Q: The target is (S)-2-haloacid dehalogenase from Sneathiella: MTNVTVKALLFDVFGTVTDWYSSVTREGEKISEKTGIDLLWGEFVRKWRTDGYLQALGEISTGRREIVPTAEIHKQKLLALLDEYGVGGLSDAEIDDFNMAWNRLDVWPDVPEGLSMLKADYLIIPFSNGDFRCLLDISRRNNLPWDGIISADFFKKVKPDPTIYHDAAELLQMPPDQIMMVACHSRDLQGAKNAGFHTAYVNRPLEYGPGVPPEDKPVRFDFDVDSFVDLAKALNSLKAKQNKER

The starting minibinder is: SEIERIIELLEQILELAEEQGDENFARIIEFYIYFVEEFPEKIPPKYKKALIKHAEAIKRDLEEEAQ

A: Every structure and outcome here is predicted, and none is measured.

Q: The binder's F25 touches the target's L136 and R140, and Y32 its F132 and F154. Would F25→D/Y32→T, both in helix 2, give me a better binder?

A: Yes, a far better one is predicted, and it becomes the reference for further substitutions. D25 forms a salt bridge with target R140, replacing one from binder D22, while T32 keeps only target F132. Charge pairing or reduced bulk may help, but neither substitution can be credited alone.

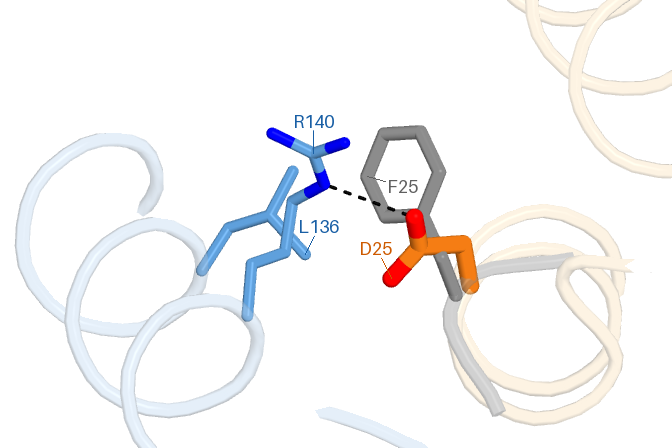
F25→D beside target L136 and R140, with the old side chain gray, the new orange and target residues blue. Here and below, any dashes link polar atoms that lie close in one sampled model; the text counts only contacts that most of the models share.

Q: Binder I28, in helix 2, nestles among target F132, L136, W146, G148 and I149. Does the binder attach better after I28→K?

A: No, it is predicted to attach far less well, so I28 stays. Lysine hydrogen-bonds to the target's S139 and L144 backbone, which probably cannot repay burying a charge in this greasy pocket.

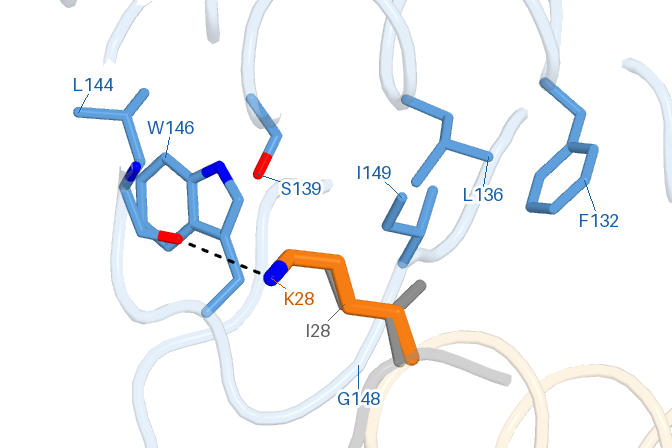
I28→K among target F132, L136, S139, W146 and I149.

Q: Further along helix 2, F35 rests against target F154, F155 and L171. How does F35→W compare with the reference?

A: It probably underperforms, and F35 stays. Tryptophan touches the same residues, so the contacts leave the loss unexplained.

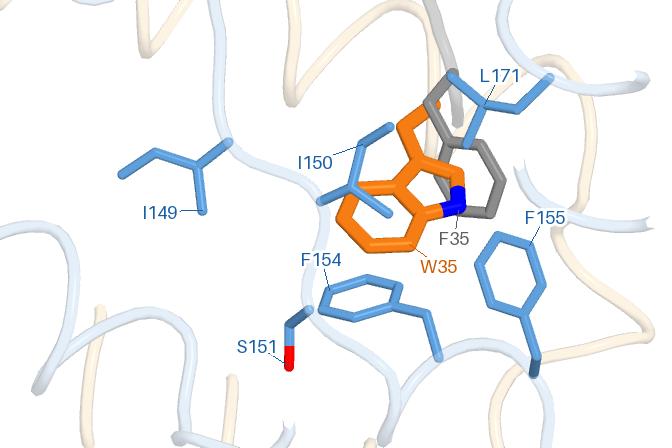
F35→W near target F154, F155 and L171.

Q: In helix 2, R27 bonds to the target's D147 and W146 backbone, and Y34 to its Q173 and L171 backbone. Does R27→Y/Y34→V push affinity up or down?

A: Far down, by prediction, so both are dropped. The variant cannot be placed reliably on the target. Losing a salt bridge and hydrogen bonds is a plausible cause, though each substitution's share is unknown.

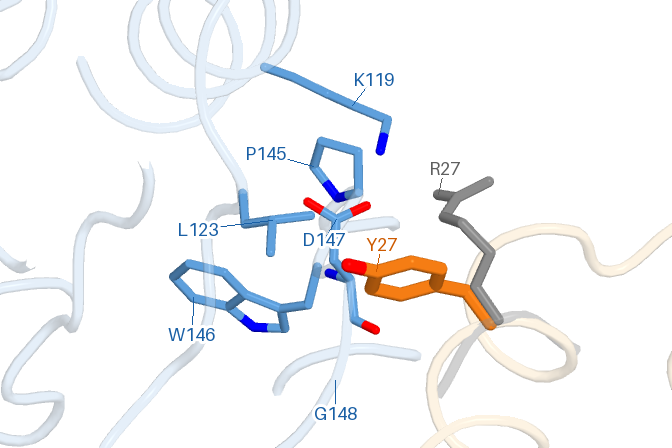
R27→Y laid onto the earlier design's pose, near target K119, W146 and D147.

Q: In helix 3, H54 lies against target D131 and R133. How does H54→Q look for binding?

A: Promising: predicted binding improves, making this the reference. Glutamine hydrogen-bonds to the target's D153 and its backbone at F132 and R133. The flexible amide seems to reach partners that the ring cannot.

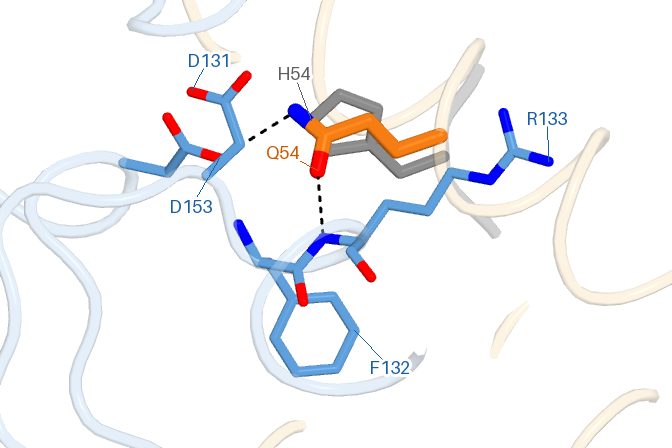
H54→Q beside target D131, F132, R133 and D153.

Q: Binder T32 touches only target F132. Would T32→W give me a better binder?

A: No, a worse one is expected, so T32 stays. Tryptophan adds target I149 and F154, but binder I28 loses target F132 and G148, suggesting that the large ring disturbs neighboring packing.

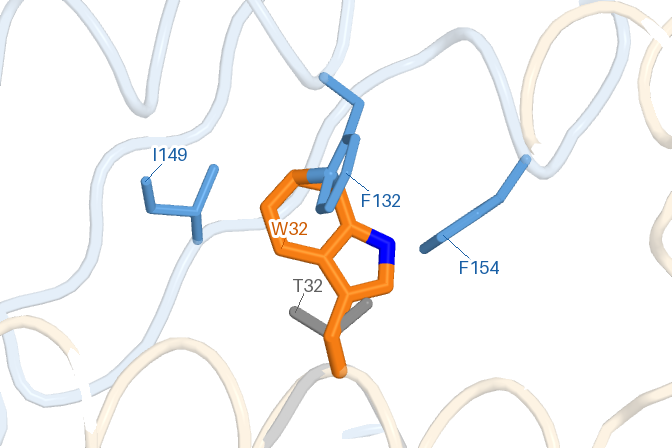
T32→W with target F132, I149 and F154.

Q: Binder R27 pairs with target D147, while F31, a turn along, covers target I125, G148, I149, I150, L171 and L172. Does the binder attach better after R27→E/F31→V?

A: No, modelled attachment is far weaker, and neither is kept. No trustworthy bound arrangement emerges. Glutamate may repel target D147, and valine may leave the hydrophobic patch underfilled, but this round cannot separate the two.

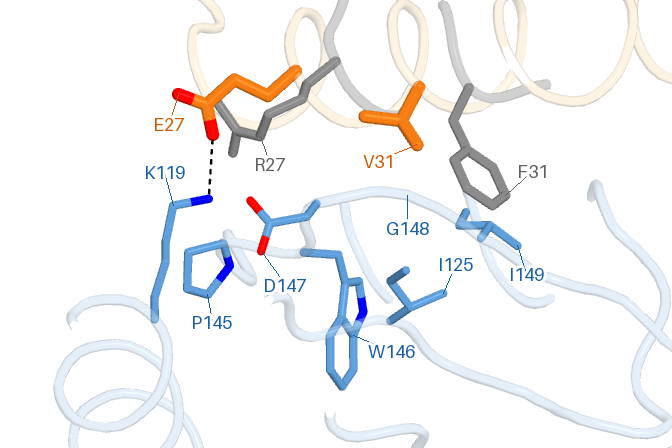
R27→E/F31→V near target K119, I125, D147 and I149.

Q: Binder D25 pairs with target R140, and T32 touches target F132. How does D25→L/T32→A compare with the reference?

A: It probably matches the reference, which stands. Leucine meets target L136 and R140, and alanine still reaches target F132. Binder D22 regains its salt bridge to target R140, perhaps compensating for the one lost.

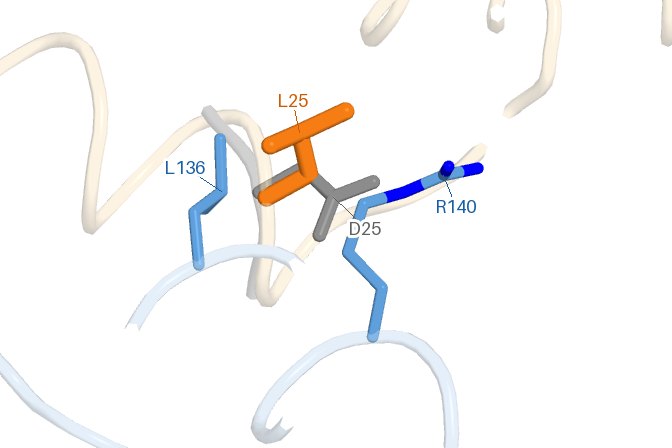
D25→L beside target L136 and R140.

Q: With binder D25 on target R140, and F35 on target F154, F155 and L171, does D25→E/F35→W push affinity up or down?

A: Sharply down in the prediction, so neither carries forward. E25 keeps the salt bridge, but W35 loses target F155, binder F31 loses target I149, and binder Y34 loses its bond to target L171. Tryptophan, already unfavorable alone, may crowd the helix, though glutamate could contribute.

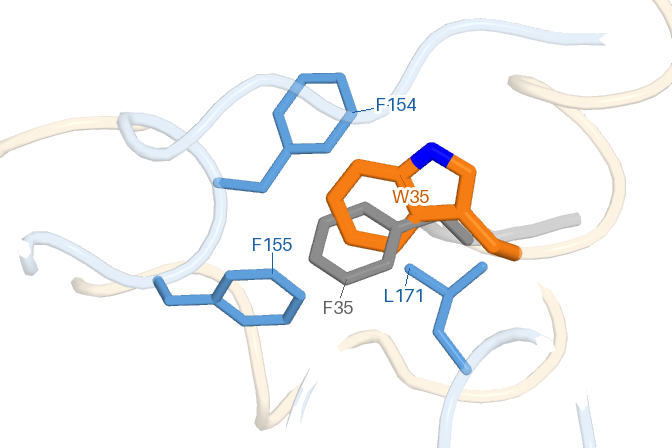
F35→W against target F154, F155 and L171.

Q: Binder F35 has those same neighbors, and Y47 in helix 3 touches target I67, V68 and D153, bonding to the V68 backbone. How does F35→V/Y47→H look?

A: Promising: computed binding improves, and this becomes the reference. Valine keeps target F154 and L171, while histidine loses the hydrogen bond but adds target P69. The binder's loop gains backbone hydrogen bonds from E41 and K42 to target K156. Smaller side chains may let it settle closer, though either substitution could be responsible.

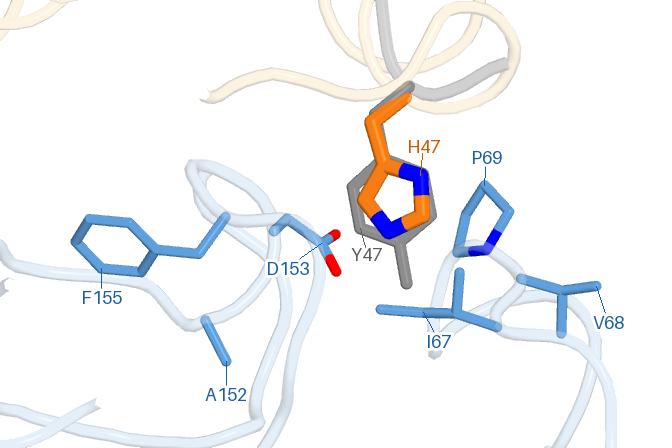
Y47→H near target I67, V68, P69 and D153.

Q: Binder D25 still pairs with target R140, and T32 now touches target F132 and F154. Would D25→M/T32→A give me a better binder?

A: No, an equivalent one is predicted, and the reference holds. Methionine lies against target L136 and R140, and alanine keeps only target F132. Hydrophobic contact may offset the missing salt bridge.

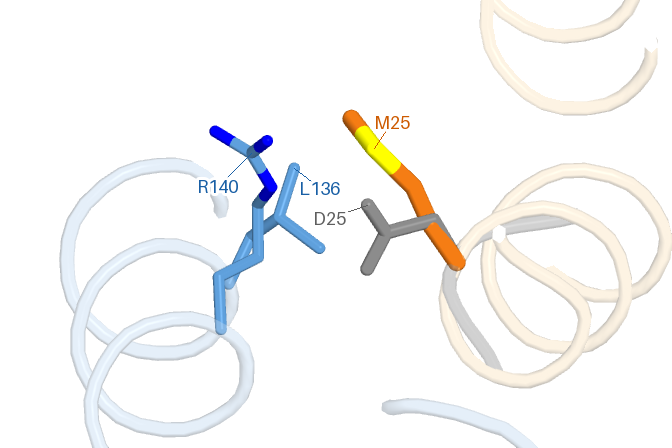
D25→M beside target L136 and R140.

Q: In helix 3, I58 contacts target F132, R133 and L136. Does the binder attach better after I58→Q?

A: No, it is expected to attach less well, so I58 stays. Glutamine retains only target L136, and binder I28 and I29 both lose target F132. A polar amide probably suits this hydrophobic cluster poorly.

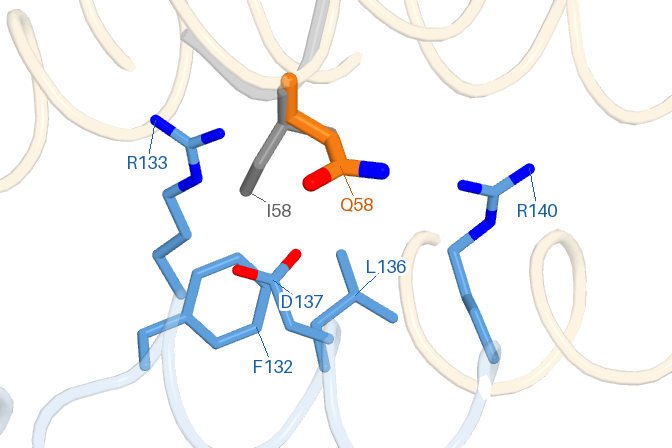
I58→Q near target F132, R133 and L136.

Q: Binder I28 occupies the pocket lined by target F132, L136, W146, G148 and I149. How does I28→Y compare with the reference?

A: It probably performs about equally, and is not adopted. Tyrosine keeps target L136, W146 and I149 and bonds to the target backbone at S139 and L144, while binder R27 loses its salt bridge. Gains and losses may cancel, with an uncharged ring better tolerated than lysine.

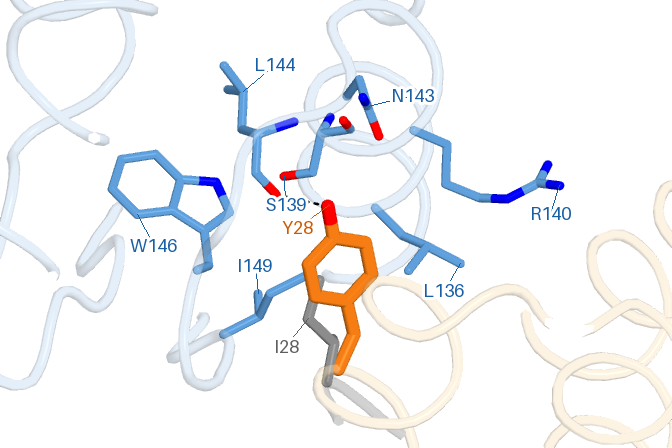
I28→Y among target L136, S139, L144, W146 and I149.

Q: Binder F31 covers the patch around target I149, and P44 in the loop touches target F155 and K156. Does F31→W/P44→Y push affinity up or down?

A: Neither direction, the prediction suggests, so the reference stays. Tryptophan adds target L171 and a bond to the target's I149 backbone, and tyrosine bonds to target E66. Binder I28 loses some packing, possibly offsetting this.

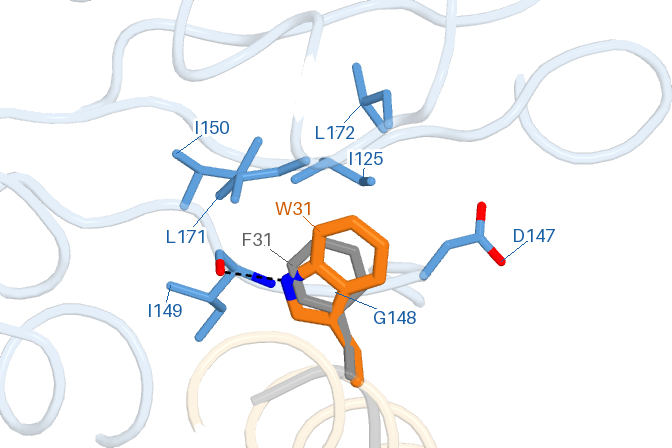
F31→W beside target I125, I149, I150, L171 and L172.

Q: Binder V35 touches target F154 and L171, while D61 in helix 3 pairs with target R133 near the target's like-charged D137. How does V35→I/D61→E look?

A: Unremarkable, with predicted binding about unchanged, and neither is kept. Both conservative substitutions preserve the same contacts, which likely explains the tie.

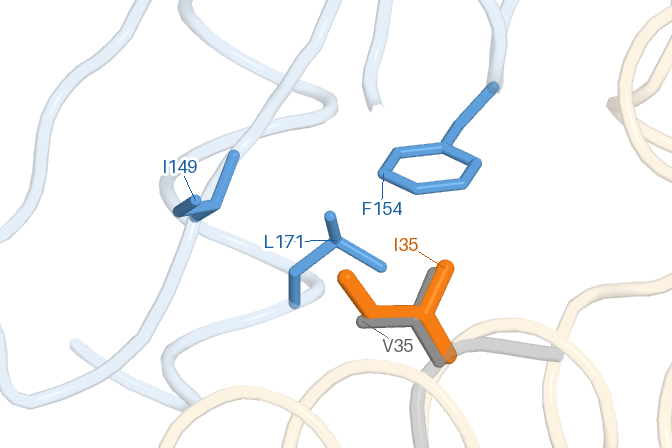
V35→I near target I149, F154 and L171.

Q: Which design comes out best overall?

A: The one carrying F25→D/Y32→T/F35→V/Y47→H/H54→Q, predicted to bind far better than the start, with a confidently modelled interface: SEIERIIELLEQILELAEEQGDENDARIIEFTIYVVEEFPEKIPPKHKKALIKQAEAIKRDLEEEAQ

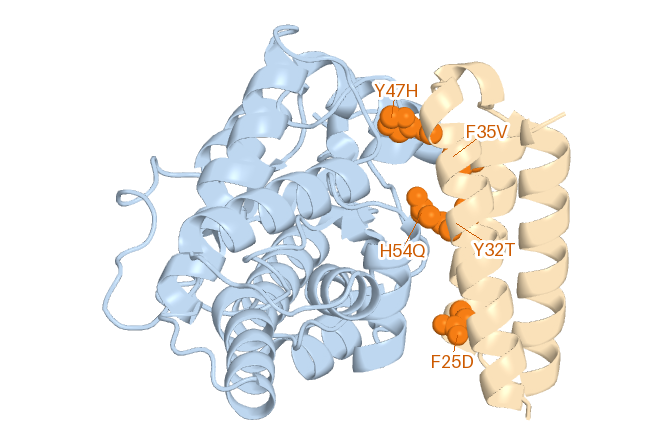
The final complex, target pale blue and binder pale orange, with side chains that differ from the start as orange spheres.

Q: What does this target want from a binder?

A: The predictions favor a hydrophobic center, with binder I28 and I58 around target F132 and L136, and an aromatic residue at binder position 31 over target I149. Beside these, they favor a small residue at binder position 32 and valine or isoleucine at 35, alongside H47, though much of that evidence comes from paired substitutions.

Around the edge, they favor binder Q54 bonding to the target backbone, and probably R27 facing target D147 and Y34 reaching target L171 and Q173. Binder position 25 appears to accept either aspartate for target R140 or an aliphatic chain for target L136. They disfavor lysine at binder position 28, glutamine at 58 and tryptophan at 32 or 35, even where these add contacts.